A proline sits in the middle of the loop that this antibody Fv is modelled to grip, with an aspartate two residues before it and an arginine on a nearby strand. The target is pyrimidine/purine nucleoside phosphorylase from Laribacter hongkongensis.

Target sequence: MTHFENASIQKTANVYFDGKCISHNLTLPDGSRKSVGVILPATLEFNTGAPEIMEVLAGQCRVTLADAPASQTYEAGQSFNVPGNSHFTIEVTDTLHYVCHFG

Starting Fv: VH: QVQLVESGGGVVRPGRSLRLSCAASGFTFSKYGMNWVRQAPGKGLEWVAYISKNGKIKYYRDSVKGRFTISRDDSKNTLYLQMNSLRTEDTAVYYCARTLKKKTSRLGTHDIMDVWGLGTTVTVSS VL: DIVMTQSPLSLSVTPGEPASISCRSSQSLIRSDGENLLDWYLQKPGHSPQLLIYLASNRFSGVPDRFSGSGSGTEYTLKISRVEAEDVGVYYCMQIFEVPLTFGQGTKLEIK

Here is the predicted structure of the unmutated complex.
Amino acid sequence: MTHFENASIQKTANVYFDGKCISHNLTLPDGSRKSVGVILPATLEFNTGAPEIMEVLAGQCRVTLADAPASQTYEAGQSFNVPGNSHFTIEVTDTLHYVCHFG
Amino acid sequence: QVQLVESGGGVVRPGRSLRLSCAASGFTFSKYGMNWVRQAPGKGLEWVAYISKNGKIKYYRDSVKGRFTISRDDSKNTLYLQMNSLRTEDTAVYYCARTLKKKTSRLGTHDIMDVWGLGTTVTVSS
Amino acid sequence: DIVMTQSPLSLSVTPGEPASISCRSSQSLIRSDGENLLDWYLQKPGHSPQLLIYLASNRFSGVPDRFSGSGSGTEYTLKISRVEAEDVGVYYCMQIFEVPLTFGQGTKLEIK
Repeated sequence: MTHFENASIQKTANVYFDGKCISHNLTLPDGSRKSVGVILPATLEFNTGAPEIMEVLAGQCRVTLADAPASQTYEAGQSFNVPGNSHFTIEVTDTLHYVCHFG
Repeated sequence: QVQLVESGGGVVRPGRSLRLSCAASGFTFSKYGMNWVRQAPGKGLEWVAYISKNGKIKYYRDSVKGRFTISRDDSKNTLYLQMNSLRTEDTAVYYCARTLKKKTSRLGTHDIMDVWGLGTTVTVSS
Repeated sequence: DIVMTQSPLSLSVTPGEPASISCRSSQSLIRSDGENLLDWYLQKPGHSPQLLIYLASNRFSGVPDRFSGSGSGTEYTLKISRVEAEDVGVYYCMQIFEVPLTFGQGTKLEIK
């Protein structure tokens, strides 16, 4: 599925890491919350509160979860789960396009 | 003394299930991630699955995803591998291994498999 | 998946002589901090595997100093300066750079 239909879009973007990561929050008709965004080439560390599912739409990233034994590479069409109350490192070499699924 | 002992292996036909156990003793089980590694007869080592110390992160080799489930019960100091839809290529000795996180420099860590069990044999044949 | 290729697959050594085992990875194992994410294991006959070397060159606790590891990127070497009878077994390199973790095919060391 390449499109969200009938989404409420927060007009002001979220800007992280001096512009290396930019996203917009969405609310779907069923009340589910998403964000869509991009990460420019960089190595970034994110902290999480609630668990998330990160869906990769384009580009490539290498992700190391806090308690993981090794990194894992993700490309378009792949997703990864991030535990709540944790952190992860994401290495992006080609601008990453993603959806974050909350809860 | 630190020890891991696997059990639950056996001979089964393709399509059946087995549950492997790995009993830990001599250390605080809940502080360590765990791996399953297998070795087919006359073959080399093959990593199967990983579970983090709090159980929230699990990884599997592609050939077992959807069929095998790694789990742990810290109250029993036991690691498990539930193996469903077994195939002949799953025939192997299965080892459990403790993951020790080493600090390498102030910048990073590295996981090693420092303690291994004795292995339990799984044979899948018609 | 990262393919690990060992050479030779079998090695017969006179006691007291050196041995060298090569391991090549299908991609670089250098992490962003400069560490080479390559470990070496030994499986002695009838035993489970044991760790020898981690991060390409660090000897694990209790491993004799006749074992040394070197290499970087895609090429790694395990050396035994003077082979002893207790060194018999199968040596595996393993990458921990990314999931799935993968081993080389193994190198069997025997005494002449």

Every structure here, and every gain, loss or lack of effect, is computed rather than measured. Binder residues carry H: for the heavy chain or L: for the light chain, and target residues have no prefix. Numbering runs sequentially along each chain.

At the start, CDR-H2 (H:Y50 to H:Y59) covers L65, D67, A68, P69 and P83, while CDR-H3 (including H:T99 to H:I112) reaches P69. CDR-L3 (including L:I96 to L:V99) pairs with the backbone of S71 and meets R62, Q72 and T73. Each variant is built on the best design so far, called the working design, and compared with it.

## Variant 1

H:K101 grazes A66 and A68, H:D111 rests on P69, and L:V99 contacts S71 and Q72. What does H:K101R + H:D111M + L:V99I do?

Result: The predicted effect is positive, and this becomes the working design. H:R101 forms a salt bridge with D67, H:M111 spreads over D67, A68 and P69, and L:I99 adds A70. Charge pairing and broader nonpolar contact probably help, though their shares cannot be separated.

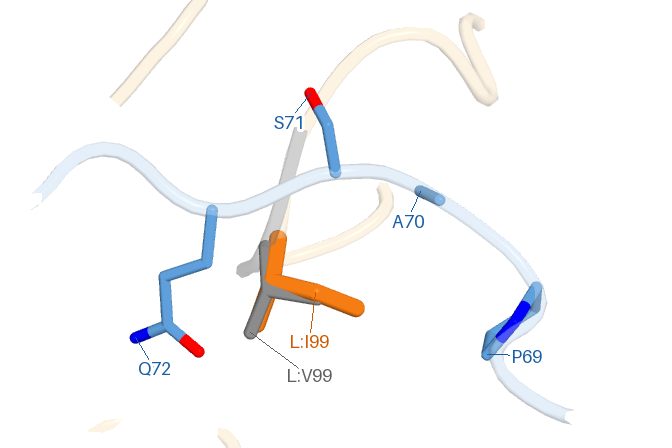
L:V99I beside P69, A70, S71 and Q72, with the old side chain gray, the new one orange and target residues blue. Throughout, dashed lines are the polar contacts of just the one model drawn; the text counts only contacts that most of the models share.

## Variant 2

H:M111 now covers D67 to P69 and H:K56 lies against P83, while H:N54 skims D67 and L:S32, in CDR-L1, skims E91. How does H:N54D + H:K56L + H:M111E + L:S32I fare?

Result: The modelled interaction gets weaker. H:L56 keeps P83 and L:I32 finds T43, but H:E111 holds only P69, and H:D54 puts a negative charge near D67. Glutamate may be a poor cover for a loop that is partly nonpolar and already acidic.

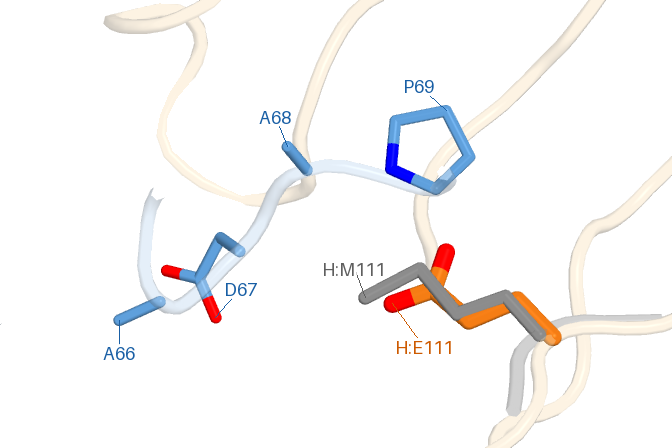
H:M111E with A66, D67, A68 and P69.

## Variant 3

H:I57 leans on L65 and D67, and H:M111 on D67 to P69; H:K53 brushes D67 and L:S32 brushes E91. What follows from H:K53S + H:I57V + H:M111E + L:S32I?

Result: The set is predicted to weaken binding. H:V57 adds A68, and H:S52 and H:N54 engage D67, but H:E111 again keeps only P69 and the H:R101 salt bridge disappears. Those losses seem to outweigh the gains.

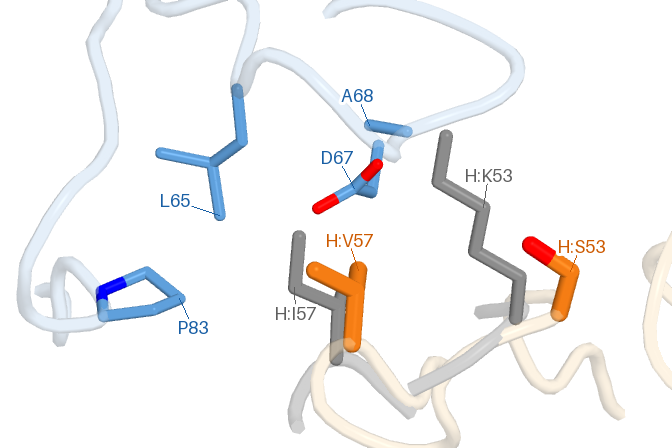
H:I57V + H:K53S near L65, D67, A68 and P83.

## Variant 4

H:Y59 lies over A68 and P69, and L:I99 fits against A70 and Q72. What happens with H:Y59F + L:I99Y?

Result: The predicted effect is strongly negative. H:F59 moves to Q72, while L:Y99 loses that residue but keeps its backbone bond to S71. H:K56 also leaves P83, and H:I57 leaves D67. The missing hydroxyl, the added bulk or both may displace CDR-H2.

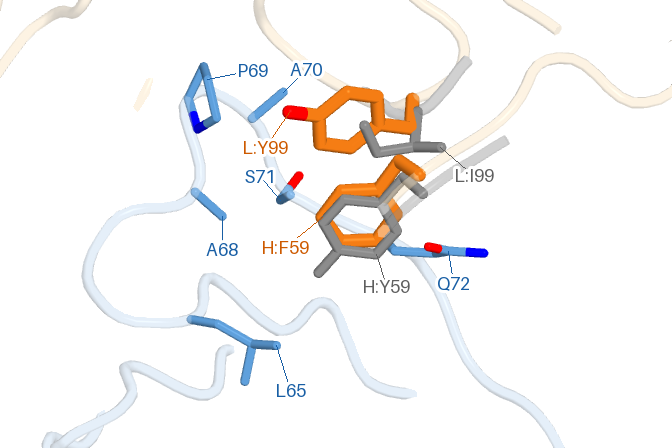
L:I99Y + H:Y59F around L65 and A68 to Q72.

## Variant 5

In CDR-H2, H:K53 grazes D67, H:K56 meets P83, H:I57 meets L65 and D67, and H:Y59 covers A68 and P69. What does H:K53S + H:K56W + H:I57N + H:Y59N bring?

Result: It is predicted to be severely damaging. H:W56 still reaches P83, but both asparagines make only glancing contact, and CDR-L3 loses contacts with P69 and T73. Small polar side chains probably cannot replace the lost hydrophobic surface, even with new CDR-H3 contacts at E45.

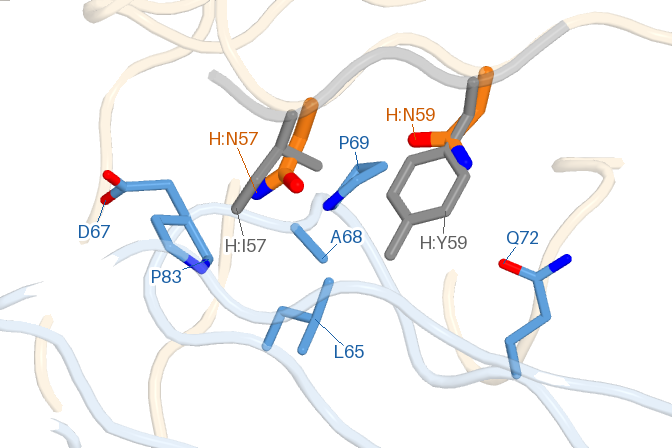
H:I57N + H:Y59N with L65, D67, A68, P69 and Q72.

## Variant 6

H:K56 sits on P83, H:I57 on L65 and D67, and H:M111 on D67 to P69. How does H:K56L + H:I57V + H:M111E compare?

Result: Binding is predicted to weaken. H:L56 stays on P83, H:V57 trades D67 for A68, and H:E111 hardly reaches the loop. The H:R101 salt bridge is lost again. H:M111E is common to three setbacks, making it the likeliest cause, although it never appears alone.

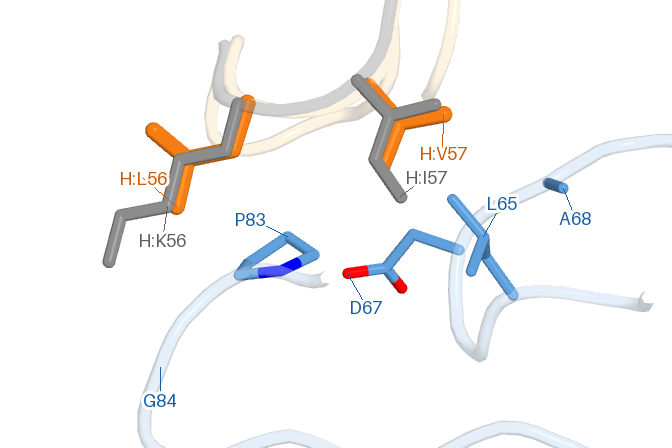
H:I57V + H:K56L beside L65, D67, A68 and P83.

## Variant 7

H:Y50 hydrogen-bonds to the D67 backbone and presses on P69, while H:K53 only brushes D67. What is the effect of H:Y50V + H:K53N?

Result: The modelled interaction gets much weaker. H:V50 still touches P69 but cannot supply the hydrogen bond. H:Y59 loses A68, and L:F97 loses its backbone pairing with S71. Since H:N53 remains as peripheral as the lysine, the tyrosine probably matters more, perhaps by holding the loop in place.

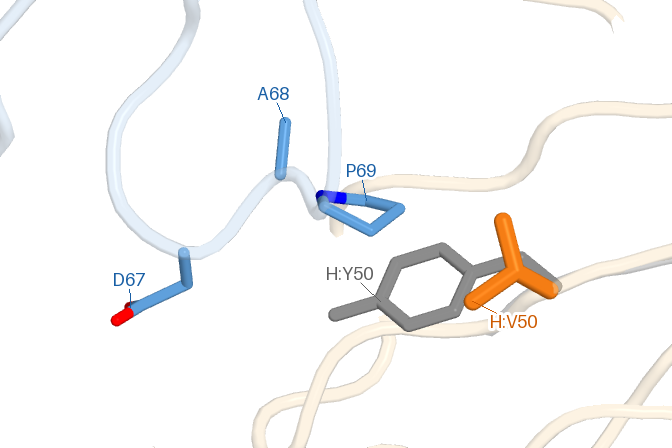
H:Y50V against D67, A68 and P69.

## Variant 8

L:F97 rests on R62 and bonds to S71; L:E98 pairs with R62 and hydrogen-bonds to T73. H:N54 skims D67, and H:M111 spans D67 to P69. What comes of H:N54Y + H:M111L + L:F97T + L:E98S?

Result: The predicted effect is negative. L:T97 keeps the S71 bonds but leaves R62, and L:S98 loses both polar links. H:L111 touches only P69, and H:Y54 has no lasting contact. Releasing R62 from both light-chain positions at once is a plausible cost.

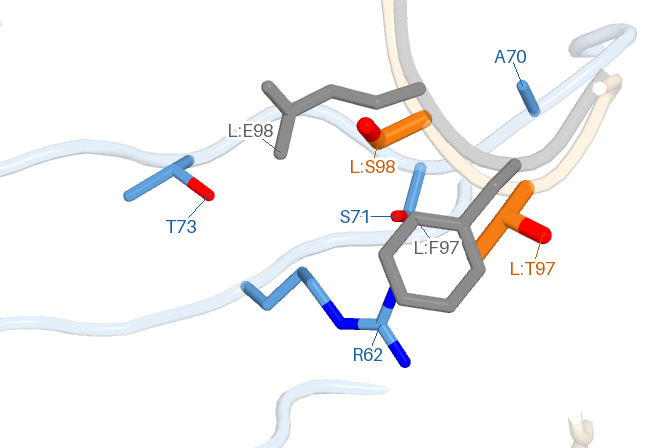
L:F97T + L:E98S with R62, A70, S71 and T73.

## Variant 9

L:I96 contacts P69, and the ring of L:F97 lies against R62. What does L:I96T + L:F97D do?

Result: The pair is predicted to be slightly advantageous and joins the working design. L:D97 gains a salt bridge and a backbone hydrogen bond to R62 while staying paired with S71. L:T96 only grazes P69 and A70. The new charge pair may narrowly outweigh the lost packing.

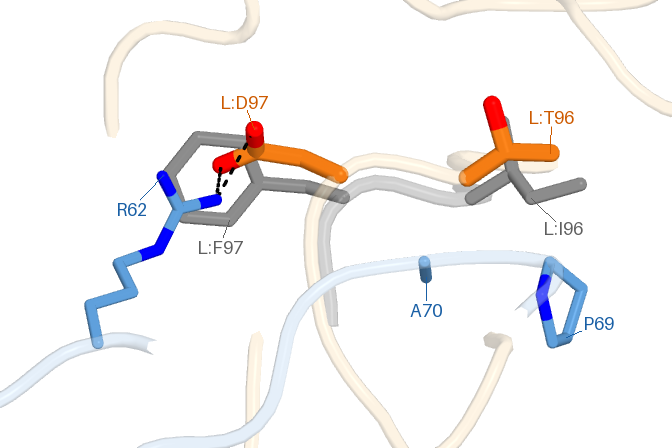
L:F97D + L:I96T near R62, P69 and A70.

## Variant 10

L:E98 links to R62 and T73, whereas H:T99 and L:R31 have no regular target partner. How does H:T99L + L:R31A + L:E98L turn out?

Result: It is predicted to weaken binding. L:L98 replaces the polar links with packing on R62 and S71, and L:D97 loses its backbone bond to R62. H:L99 just reaches P69, and L:A31 stays clear. The lost bonds may matter, but so may indirect effects of the two outlying changes.

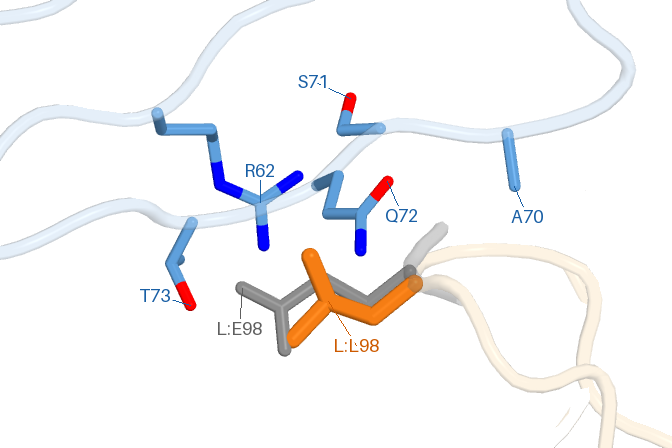
L:E98L beside R62, S71, Q72 and T73.

## Variant 11

H:R101 pairs with D67, which H:N54 brushes; H:Y59 covers A68 and P69, and L:E98 holds R62 and T73. What happens with H:N54H + H:Y59W + H:R101I + L:E98H?

Result: The predicted effect is large and negative. H:W59 adds Q72 and L:H98 keeps T73, but the salt bridges from H:R101 and L:E98 are gone. H:I57 and H:M111 also slip off D67. Lost charge pairing and rearrangement around the larger ring could both contribute.

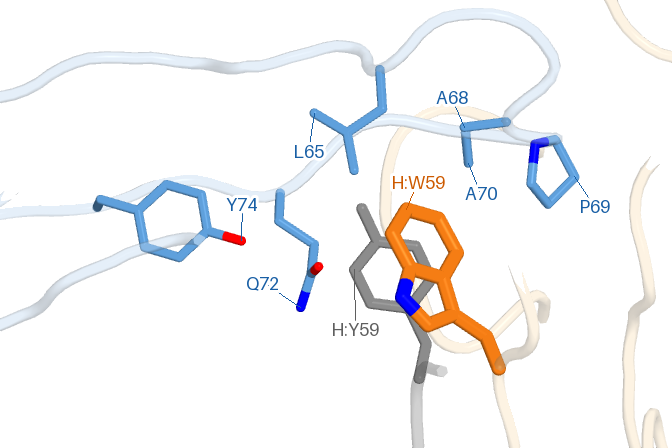
H:Y59W among L65, A68, P69, Q72 and Y74.

## Variant 12

H:N54 is at the edge of D67, H:K56 meets P83, L:E98 bonds to R62 and T73, and H:I112 has no consistent contact. What does H:N54D + H:K56L + H:I112V + L:E98L yield?

Result: The modelled interaction gets stronger, and all four changes are carried forward. H:L56 lies on P83, L:L98 lies on R62 and S71, and H:V112 remains off the target. Leucine may suit the nonpolar P83 ring better than lysine does. Still, the contacts explain the gain poorly: H:D54 sits near a like charge, and three of these changes also appear in unfavorable variants.

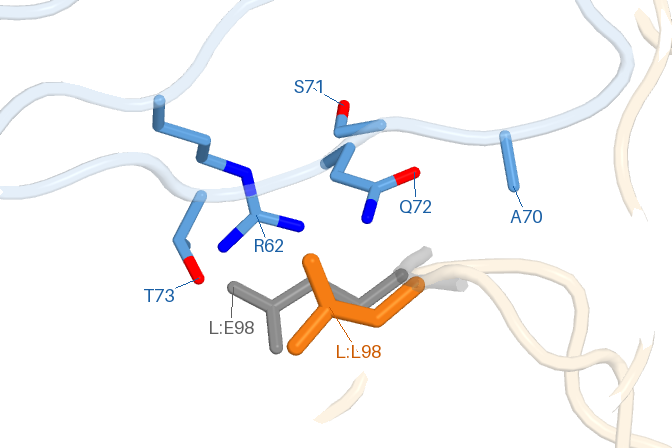
L:E98L with R62 and A70 to T73.

## Variant 13

H:R101 now bonds to the A66 backbone as well as pairing with D67, and L:T96 skims P69 and A70. How does H:R101Y + L:T96W fare?

Result: The pair is predicted to be damaging. L:W96 settles on P69, but H:Y101 makes only faint contact with D67. Extra packing apparently fails to repay the loss of arginine's charge and hydrogen bond.

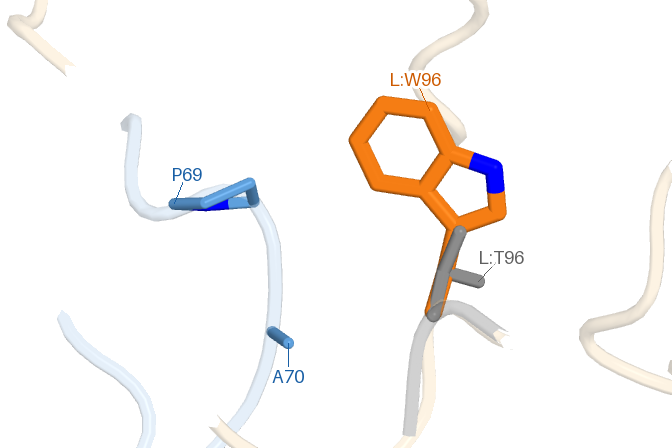
L:T96W next to P69 and A70.

## Variant 14

H:I57 touches L65, D67 and P83, H:R101 holds A66 and D67, and L:L98 rests on R62 and S71. L:E35 has no stable contact. What follows from H:I57V + H:R101K + L:E35L + L:L98E?

Result: The set is predicted to be tolerated, with no clear gain, so the working design stays. H:K101 preserves the D67 salt bridge, H:V57 swaps D67 for A68, and L:E98 regains its links to R62 and T73. Keeping the positive charge and the branched hydrophobic side chain probably limits the disturbance.

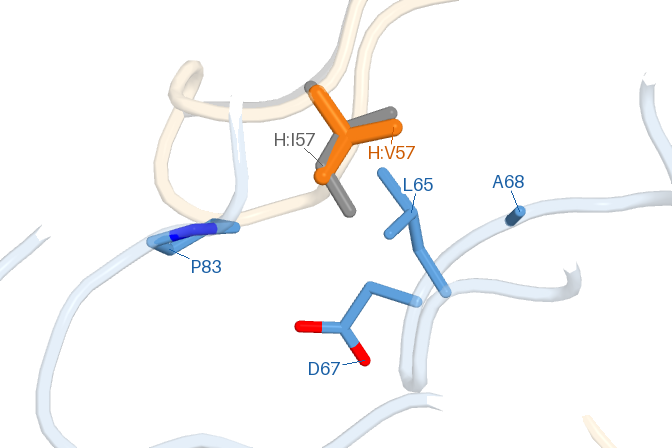
H:I57V with L65, D67, A68 and P83.

## Variant 15

With H:I57 on L65, D67 and P83, and L:L98 on R62 and S71, what does H:I57V + L:L98E do by itself?

Result: The predicted effect is neutral, and the pair is not adopted. Valine again covers L65, A68 and P83, and glutamate bonds to R62 and T73. Polar bonding and nonpolar packing may be of similar value at L:98, unless the two changes offset each other.

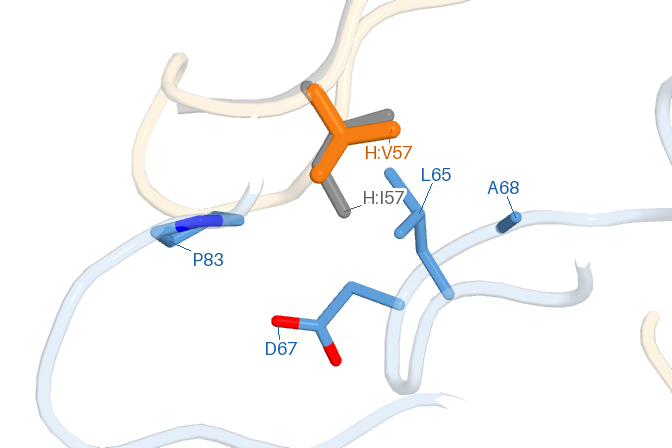
H:I57V facing L65, D67, A68 and P83.

## Variant 16

L:D97 bonds to R62 and S71, while H:G108 makes no lasting contact. What comes of H:G108H + L:D97F?

Result: The modelled interaction is about as strong as before, and the working design stands. L:F97 lies against R62 and retains the S71 backbone pairing. H:H108 brushes T89 and E91, as H:R106 and H:L107 engage E45 and H:L107 bonds to T89. These additions may balance the lost salt bridge, or that bridge may be worth little more than the ring's packing.

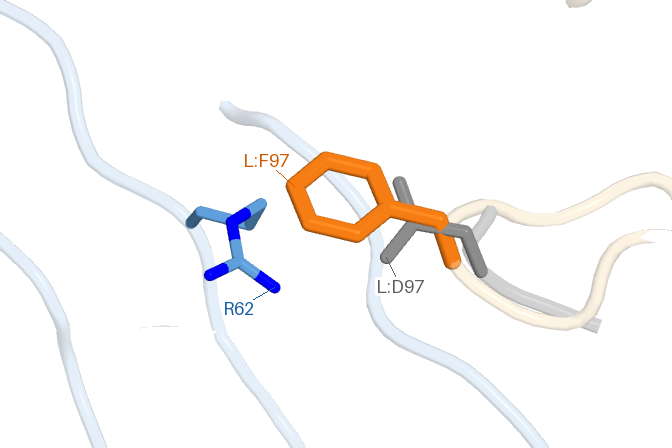
L:D97F beside R62.

## Variant 17

H:M111 spans D67 to P69 and L:D97 holds R62 and S71; neither H:L107 nor L:L29 reliably meets the target. How does H:L107R + H:M111L + L:L29V + L:D97F compare?

Result: Predicted binding is essentially unchanged, and nothing is carried forward. H:R107 forms a salt bridge with E45, H:L111 keeps only P69, and L:F97 rests on R62. L:L101 also reaches P69. Gains and losses plausibly cancel.

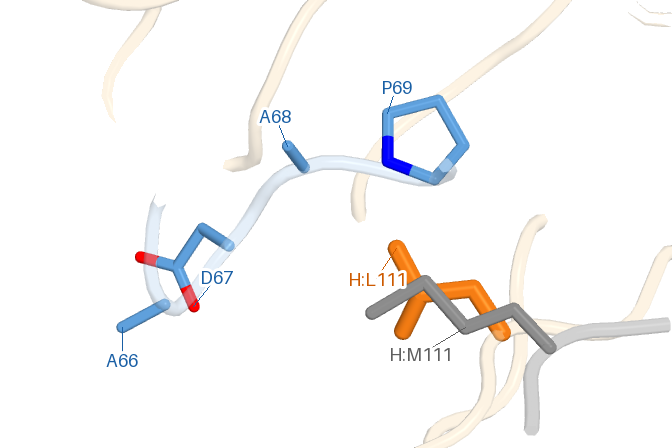
H:M111L along A66, D67, A68 and P69.

## Variant 18

H:S52 grazes D67, H:Y59 covers A68 and P69, L:T96 skims P69 and A70, and L:D97 pairs with R62. What is the effect of H:S52N + H:Y59I + L:T96W + L:D97Y?

Result: The combination is predicted to weaken binding. H:N52 and H:K53 bond to D67, L:W96 meets P69, and L:Y97 hydrogen-bonds to R62 in place of the salt bridge. However, H:I59 loses A68 and H:M111 loses D67. Removing H:Y59 is a likely cause, given the other variants that replace it.

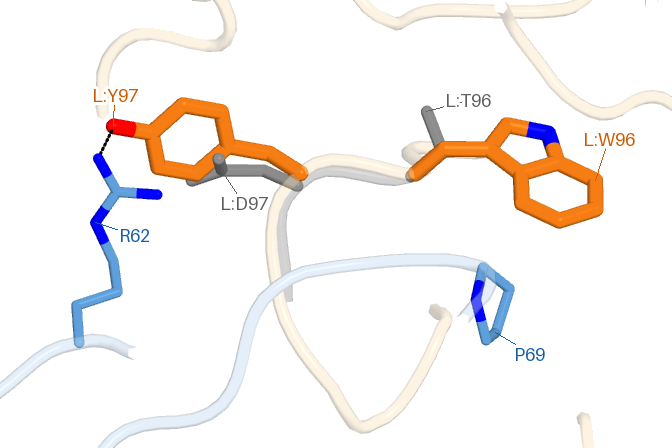
L:D97Y + L:T96W with R62 and P69.

## The final design

The best design is variant 12, which also carries the changes from variants 1 and 9. It differs from the start by H:N54D + H:K56L + H:K101R + H:D111M + H:I112V + L:I96T + L:F97D + L:E98L + L:V99I. Their combined predicted effect is strongly positive, and the interface is modelled with confidence.

Final Fv: VH: QVQLVESGGGVVRPGRSLRLSCAASGFTFSKYGMNWVRQAPGKGLEWVAYISKDGLIKYYRDSVKGRFTISRDDSKNTLYLQMNSLRTEDTAVYYCARTLRKKTSRLGTHMVMDVWGLGTTVTVSS VL: DIVMTQSPLSLSVTPGEPASISCRSSQSLIRSDGENLLDWYLQKPGHSPQLLIYLASNRFSGVPDRFSGSGSGTEYTLKISRVEAEDVGVYYCMQTDLIPLTFGQGTKLEIK

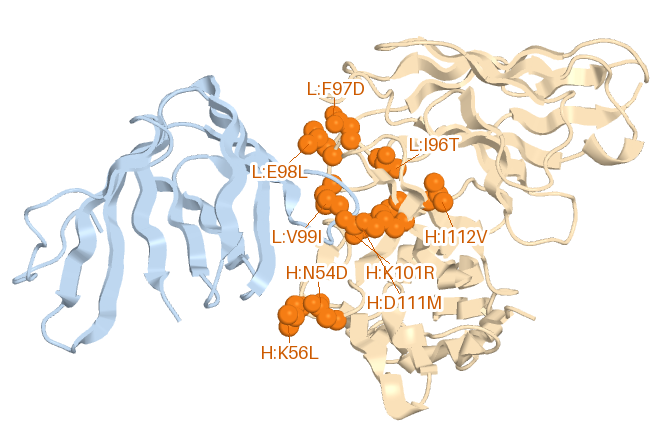
The whole final complex, with the target pale blue, the binder pale orange and side chains that differ from the start as orange spheres.

## What this target wants

The predictions favor a binder that surrounds the loop from D67 to P69 and pairs with the backbone of S71. Because every variant combines changes, the preferences at single positions are inferences.

On the heavy chain, they favor tyrosines at H:50 and H:59 against P69, a positive side chain at H:101 for D67, and a nonpolar one at H:111, where methionine covers more of the loop than leucine. Isoleucine or valine suits H:57 beside L65, and leucine fits H:56 against P83.

On the light chain, the backbones of L:97 and L:99 hold S71, and isoleucine at L:99 covers A70 and Q72. R62 appears to accept either charge pairing or packing, from aspartate or phenylalanine at L:97 and glutamate or leucine at L:98.

The predictions disfavor variants that replace either tyrosine, remove the charge at H:101, put glutamate at H:111, or place small neutral side chains at both L:97 and L:98. Asparagine at H:57 and tyrosine at L:99 are also suspect, though each comes with a loss of H:Y59. Reaching outward to E45 brings no net predicted gain in any variant that does so.